Q: The target is a DUF2093 domain-containing protein from Pseudomonadota: MLNKLGLSGHGEAKVEYLDGDFRIISPGAYVLCAVTGERIPLEQLSLWSVDRQEAYATPQIALERTFPNAAKKKA

The starting binder is a nanobody, numbered sequentially along its chain: QLQLVESGGGLVQAGGSMRLSCAASGTSNTNVMGWHRQAPGKQRELVAKVLNGVTEYDDSVKGRFTISRDNTKNTVYLQMNSLKVEDTAVYYCAAGDITKSSWTYWGQGTQVTVSS

All structures here are predicted, and every binding outcome is inferred from them rather than measured.

The first step makes two binder mutations, D58N in CDR2 and W103I in CDR3. D58 grazes target N69 and A70, while W103 rests against target F67. Is this variant predicted to outperform the starting design at binding?

A: No, it is predicted to underperform, so the starting design remains the parent, the best design so far. The variant has no reliable pose on the target, and the effects of the two mutations cannot be separated.

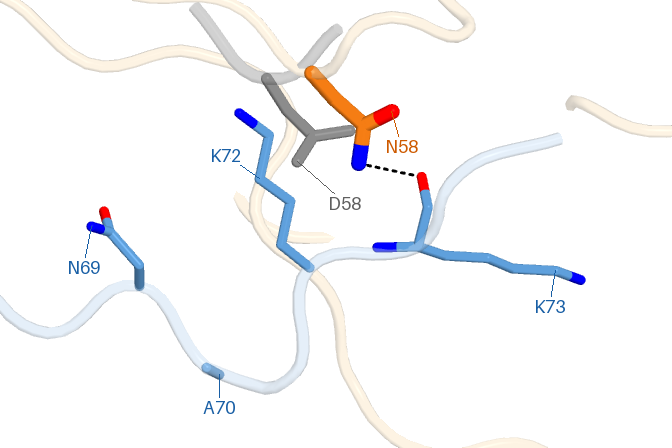
D58N near target N69, A70, K72 and K73, with the old side chain gray, the new one orange and target residues blue. Only one of the repeated predictions is pictured each time, with dashes for its possible hydrogen bonds; only those that persist from model to model count as bonds in the text.

Q: Binder D97, in CDR3, lies close to target D19, another negative charge. Is the D97S variant a weaker or stronger partner in the predictions?

A: Stronger, the predictions suggest, and D97S is carried forward. The serine only brushes target F67, so the likely benefit is relief from charge repulsion. Elsewhere, binder N52 now meets target P59 and binder T99 gains a backbone hydrogen bond with target W48, while binder S101 loses its packing against target T66.

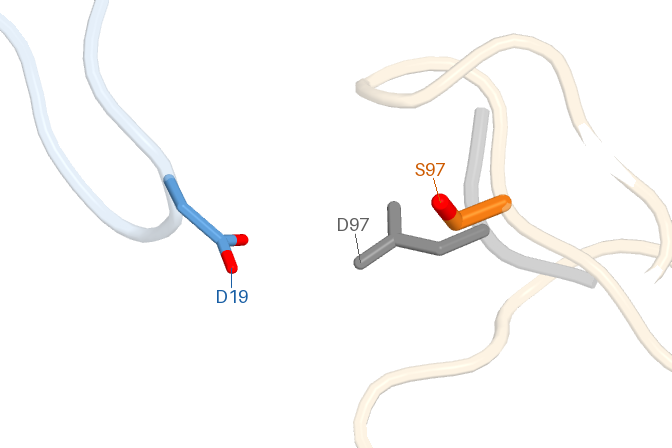
D97S beside target D19.

Q: Binder G96, also in CDR3, has no steady contact with the target. Is G96F expected to bind worse than the parent?

A: Yes, it is expected to be far worse, and it is dropped. No dependable pose emerges, so contacts do not explain the loss. The loop may need glycine's flexibility or lack room for a ring.

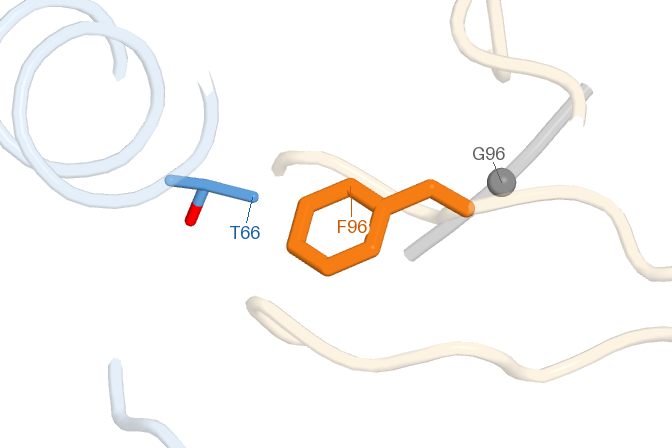
G96F near target T66.

Q: Binder I98, in CDR3, nestles among target Y56, A62, L63, T66 and F67. Does I98A outperform the parent in modelled binding?

A: No, it is modelled to underperform by a wide margin, and the isoleucine stays. The variant cannot be placed with confidence. Alanine is probably too small to fill the space between these target residues.

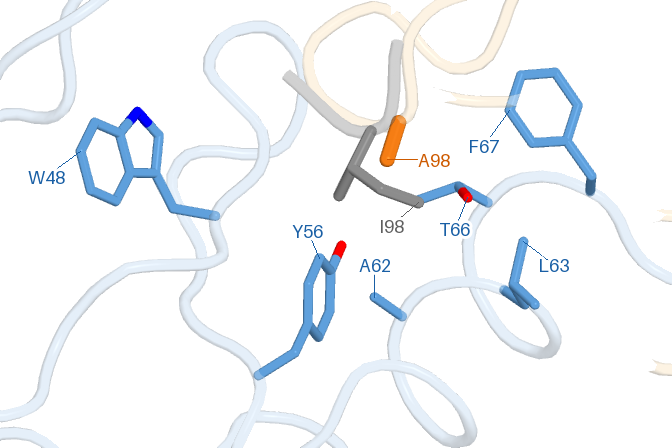
I98A among target W48, Y56, A62, L63, T66 and F67.

Q: The next step pairs S97T with T99L in CDR3. Binder S97 brushes target F67, while T99 lies against target V50 and forms backbone hydrogen bonds with target W48 and V50. Is the predicted partnership weaker or stronger?

A: Weaker, by prediction, so neither mutation is kept. L99 touches target D19, W48 and V50, and its backbone bonds to target S49, V50 and D51. Binder S101 regains target T66, but binder I98 trades target Y56, L63 and F67 for L47. The loop may shift at the cost of useful packing, though either mutation could be responsible.

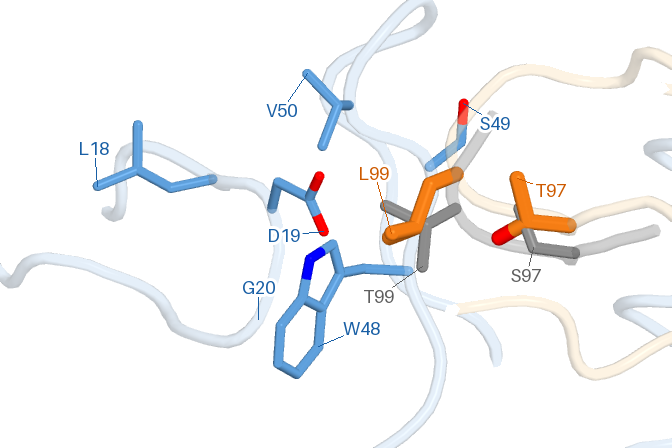
T99L and S97T with target L18, D19, G20, W48, S49 and V50.

Q: Binder L51, in CDR2, sits against P59 and L63 on a target helix. Is L51Y computed to bind worse than the parent?

A: Yes, its computed binding is worse, and the parent stands. Tyrosine reaches the same two residues, but binder N52 loses target P59, binder I98 loses target Y56, and binder T99 loses its backbone bond to target W48. The larger ring may nudge both loops out of place.

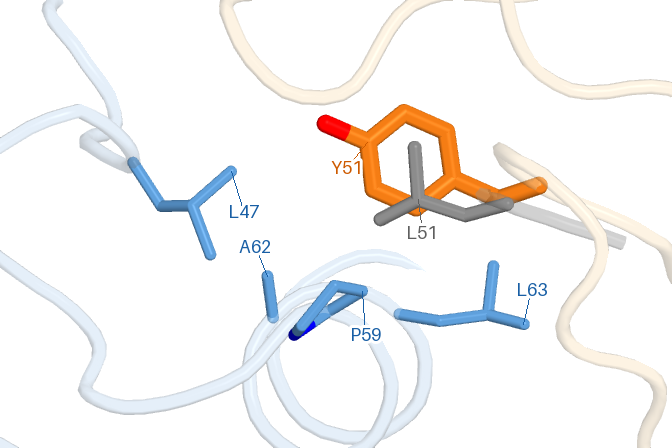
L51Y with target L47, P59, A62 and L63.

Q: L51V puts a smaller side chain at that same contact with target P59 and L63. Is it expected to outperform the parent?

A: No, it is expected to bind far less well, so leucine is retained. There is no trustworthy pose. Valine is hydrophobic too, but it is shorter and branches next to the backbone. Together with the tyrosine result, this suggests that leucine's reach and shape matter.

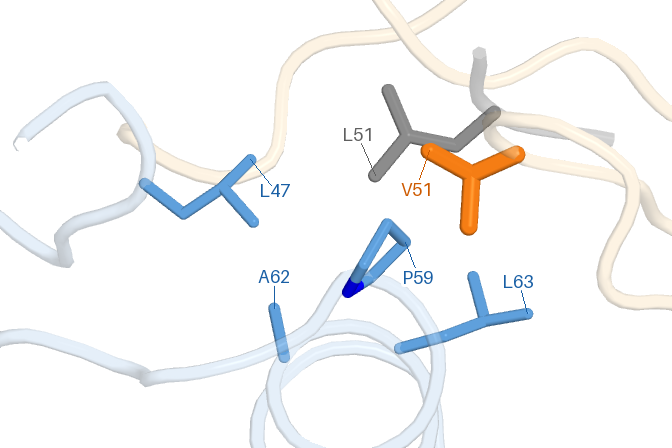
L51V with target L47, P59, A62 and L63.

Q: Now I98S and W103L come together in CDR3. Binder I98 contacts target Y56, A62, L63, T66 and F67, and W103 also leans on that F67. Is the modelled variant a weaker or stronger partner?

A: Much weaker, as modelled, and both mutations are discarded. No clear binding arrangement appears. Both shrink hydrophobic side chains around target F67, which may undo the packing there, but this step cannot apportion the loss.

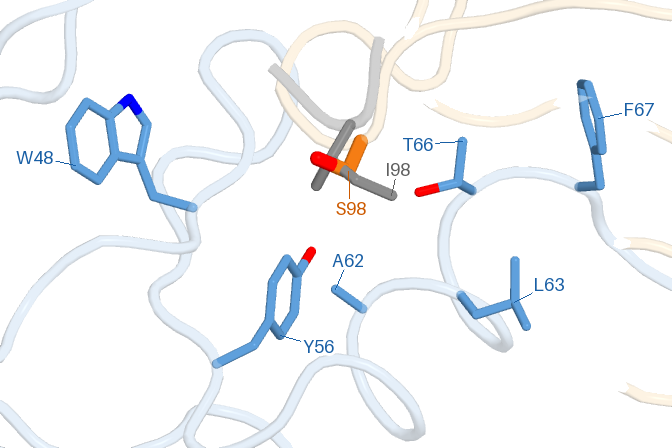
I98S among target W48, Y56, A62, L63, T66 and F67.

Q: Binder K49, in CDR2, lies along target L63 and F67 and hydrogen-bonds to target N69 and the F67 backbone. Is K49I predicted to bind worse than the parent?

A: No, the prediction is about equivalent, and the parent keeps its lysine. Isoleucine preserves the packing without the hydrogen bonds. Binder L51 gains target L47, while binder V32 and E56 lose their packing with target L63 and E64, respectively. Much of lysine's contribution may come from its hydrocarbon stem.

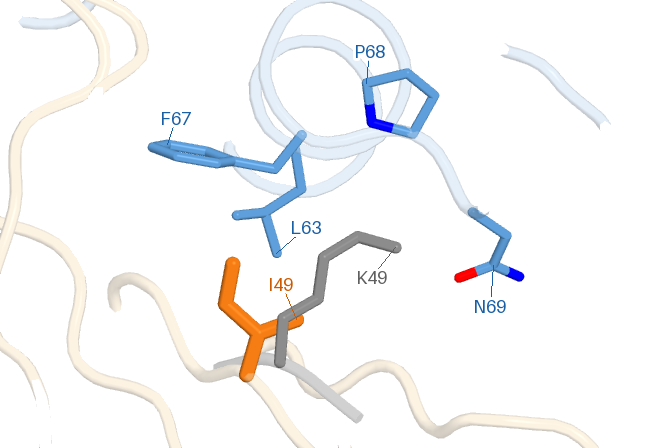
K49I beside target L63, F67, P68 and N69.

Q: K49Y replaces the same lysine, with its contacts to target L63, F67 and N69. Does it outperform the parent in computed binding?

A: No, it is computed to underperform and is set aside. Without a reliable pose the reason is uncertain, but a site that accepts lysine or isoleucine may not fit a broad, rigid ring.

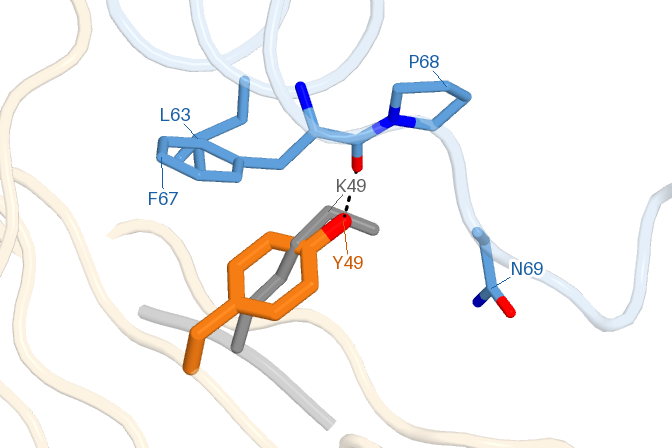
K49Y beside target L63, F67, P68 and N69.

Q: Back in CDR3, binder T99 touches target V50 and pairs its backbone with target W48 and V50. Is T99Y expected to be a weaker or stronger partner?

A: Far stronger, according to the prediction, and it becomes the parent. Tyrosine keeps the backbone bond with target V50, settles against target G20 and W48, and hydrogen-bonds to the backbone of target S46. A wide ring with a polar tip seems to suit these target loops, outweighing the contacts lost between binder V32 and target L63 and between binder I98 and target Y56.

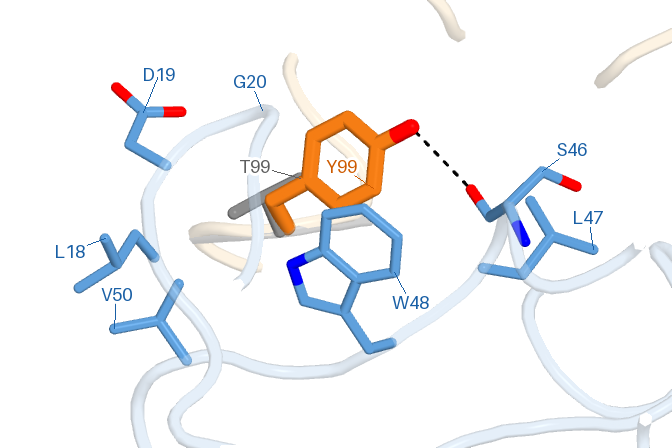
T99Y with target L18, D19, G20, S46, L47, W48 and V50.

Q: The next step combines L51Y and D58H in CDR2. Binder L51 rests on target P59 and L63, and D58 skims target N69, A70 and A71. Is modelled binding worse than the parent's?

A: Yes, modelled binding is far worse, so neither is adopted. The variant finds no convincing pose. L51Y alone is unfavorable in an earlier parent and plausibly contributes here, but the part played by D58H is not isolated.

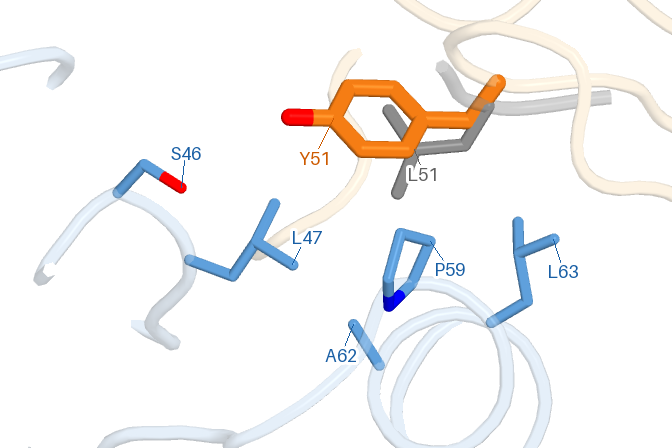
L51Y, laid onto the parent's pose, with target S46, L47, P59, A62 and L63.

Q: What about E56D in CDR2 with S101N in CDR3? Binder E56 presses against target L63 and the like-charged E64, while S101 lightly touches target S49, T66 and F67. Is the pair predicted to outperform the parent?

A: No, they are predicted to perform alike, and the parent is unchanged. D56 loses the packing yet stays near the charge of target E64. N101 hydrogen-bonds to target S49 and rests against target T66. A loss and a gain may cancel, or both may matter little.

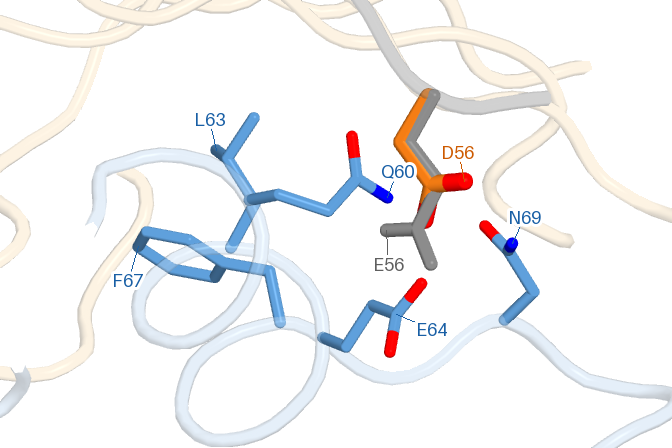
E56D near target Q60, L63, E64, F67 and N69.

Q: W103V alone replaces the CDR3 tryptophan that leans on target F67. Is the computed variant a weaker or stronger partner?

A: Far weaker, as computed, and the tryptophan stays. No reliable pose is found. Valine probably cannot replace the large aromatic surface against target F67, and the tryptophan may also support the shape of CDR3.

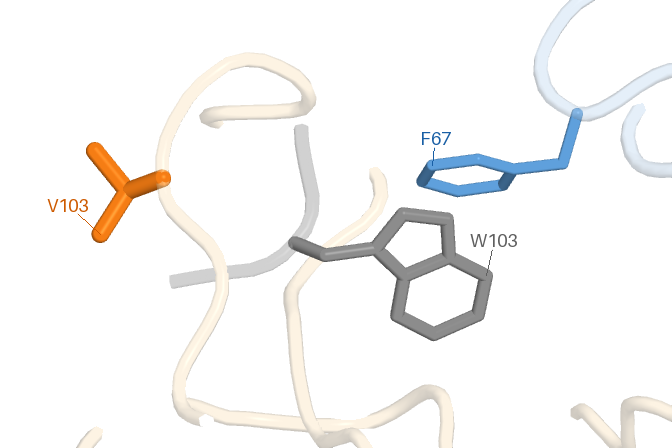
W103V, laid onto the parent's pose, beside target F67.

Q: Binder I98 now contacts target A62, L63, T66 and F67. Is I98V expected to bind worse than the parent?

A: No, it is expected to be roughly equivalent, and the parent stands. Valine makes only glancing contact with target W48, A62, T66 and F67. Tight hydrophobic packing therefore seems dispensable here, although the alanine result suggests a minimum size.

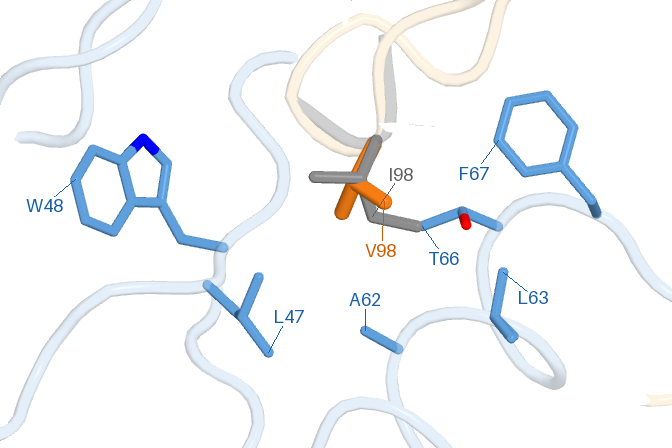
I98V among target L47, W48, A62, L63, T66 and F67.

Q: Next come E56S in CDR2 and I98Q in CDR3. Binder E56 lies against target L63 and E64, and I98 against target A62, L63, T66 and F67. Does this variant outperform the parent in modelled binding?

A: Yes, it is modelled to outperform, and both mutations are carried forward. S56 hydrogen-bonds to target E64, replacing a pairing of like charges. Q98 touches target A62 and bonds to the backbone of target W48. Binder S97 also gains a hydrogen bond to target D19, and binder Y99 adds packing with target D19 and L47. Less repulsion and new hydrogen bonds could both help, so neither mutation gets sole credit.

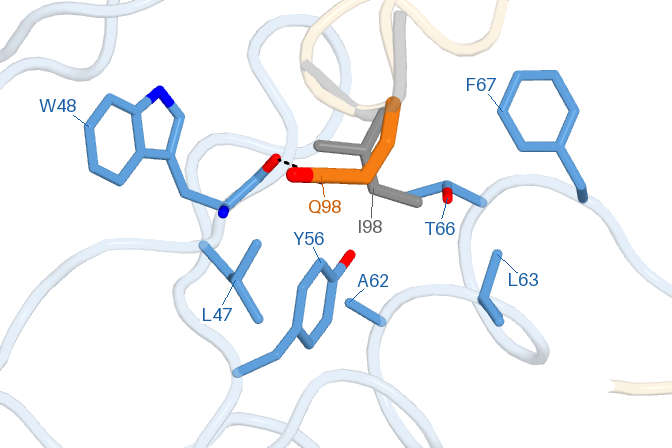
I98Q among target L47, W48, Y56, A62, L63, T66 and F67.

Q: In this parent, binder D58 in CDR2 hydrogen-bonds to the backbone of target A70. Is D58F predicted to be a weaker or stronger partner?

A: Weaker, the prediction indicates, so aspartate is kept. Phenylalanine lies against target N69, but its side chain cannot make the hydrogen bond, which may explain the decline. Binder Y99 also loses its packing with target D19 and L47.

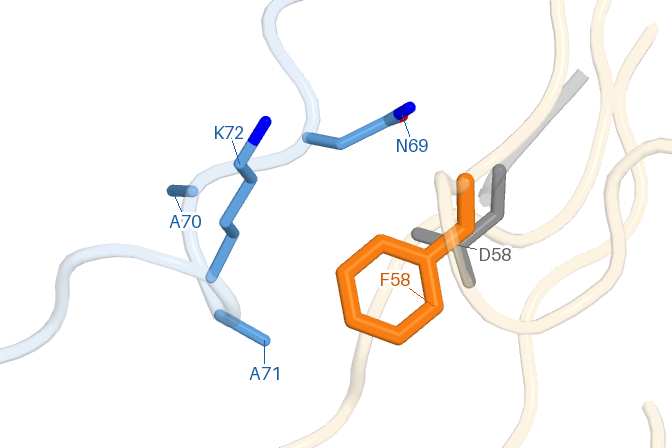
D58F near target N69, A70, A71 and K72.

Q: Binder S101, in CDR3, now rests against target T66 and hydrogen-bonds to its backbone. Is S101G computed to bind worse than the parent?

A: Yes, it is computed to be far worse, and serine remains. The variant has no dependable pose. Glycine removes the side chain and may loosen the loop, whereas asparagine, tolerated earlier alongside E56D, still offers packing and a hydrogen bond.

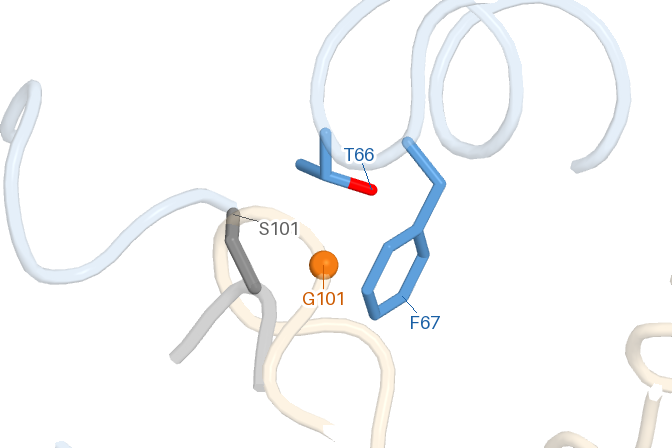
S101G, laid onto the parent's pose, beside target T66 and F67.

Q: Which design is best overall?

A: The one carrying E56S, D97S, I98Q and T99Y, which has a confidently modelled interface and is predicted to bind far better than the start: QLQLVESGGGLVQAGGSMRLSCAASGTSNTNVMGWHRQAPGKQRELVAKVLNGVTSYDDSVKGRFTISRDNTKNTVYLQMNSLKVEDTAVYYCAAGSQYKSSWTYWGQGTQVTVSS

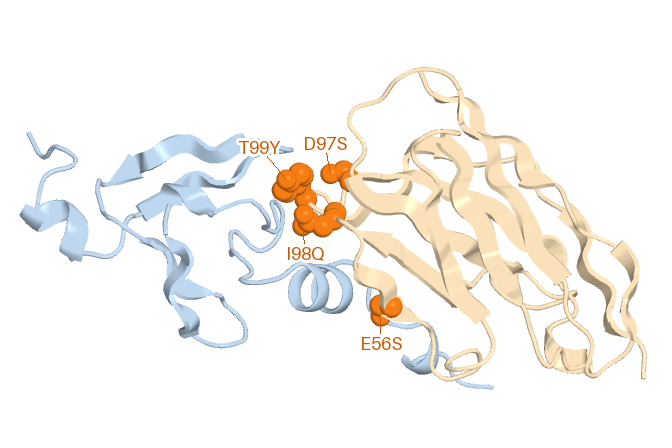
The whole final complex, with the target pale blue, the binder pale orange and the side chains that differ from the start as orange spheres.

Q: What does this target want from a binder?

A: The predictions favor well-fitted hydrophobic cover over target P59, L63 and F67. On the binder, that means leucine at 51, tryptophan at 103, and lysine or isoleucine at 49, with V32 and V54 alongside. They strongly favor tyrosine at binder 99, which spans target G20 and W48 and bonds to the target backbone.

Around this core, they favor small, neutral, polar side chains facing the target's acids: serine at binder 97 opposite D19 and, less certainly, at 56 opposite E64. Binder 98 accepts isoleucine or valine, and glutamine does well together with S56. Hydrogen-bonding side chains are preferred at binder 58 and 101, where aspartate and serine reach the target backbone.

The predictions disfavor a negative charge at binder 97, aromatic rings at 49, 51, 58 or 96, and cutting back to valine at 51 or 103, alanine at 98 or glycine at 101.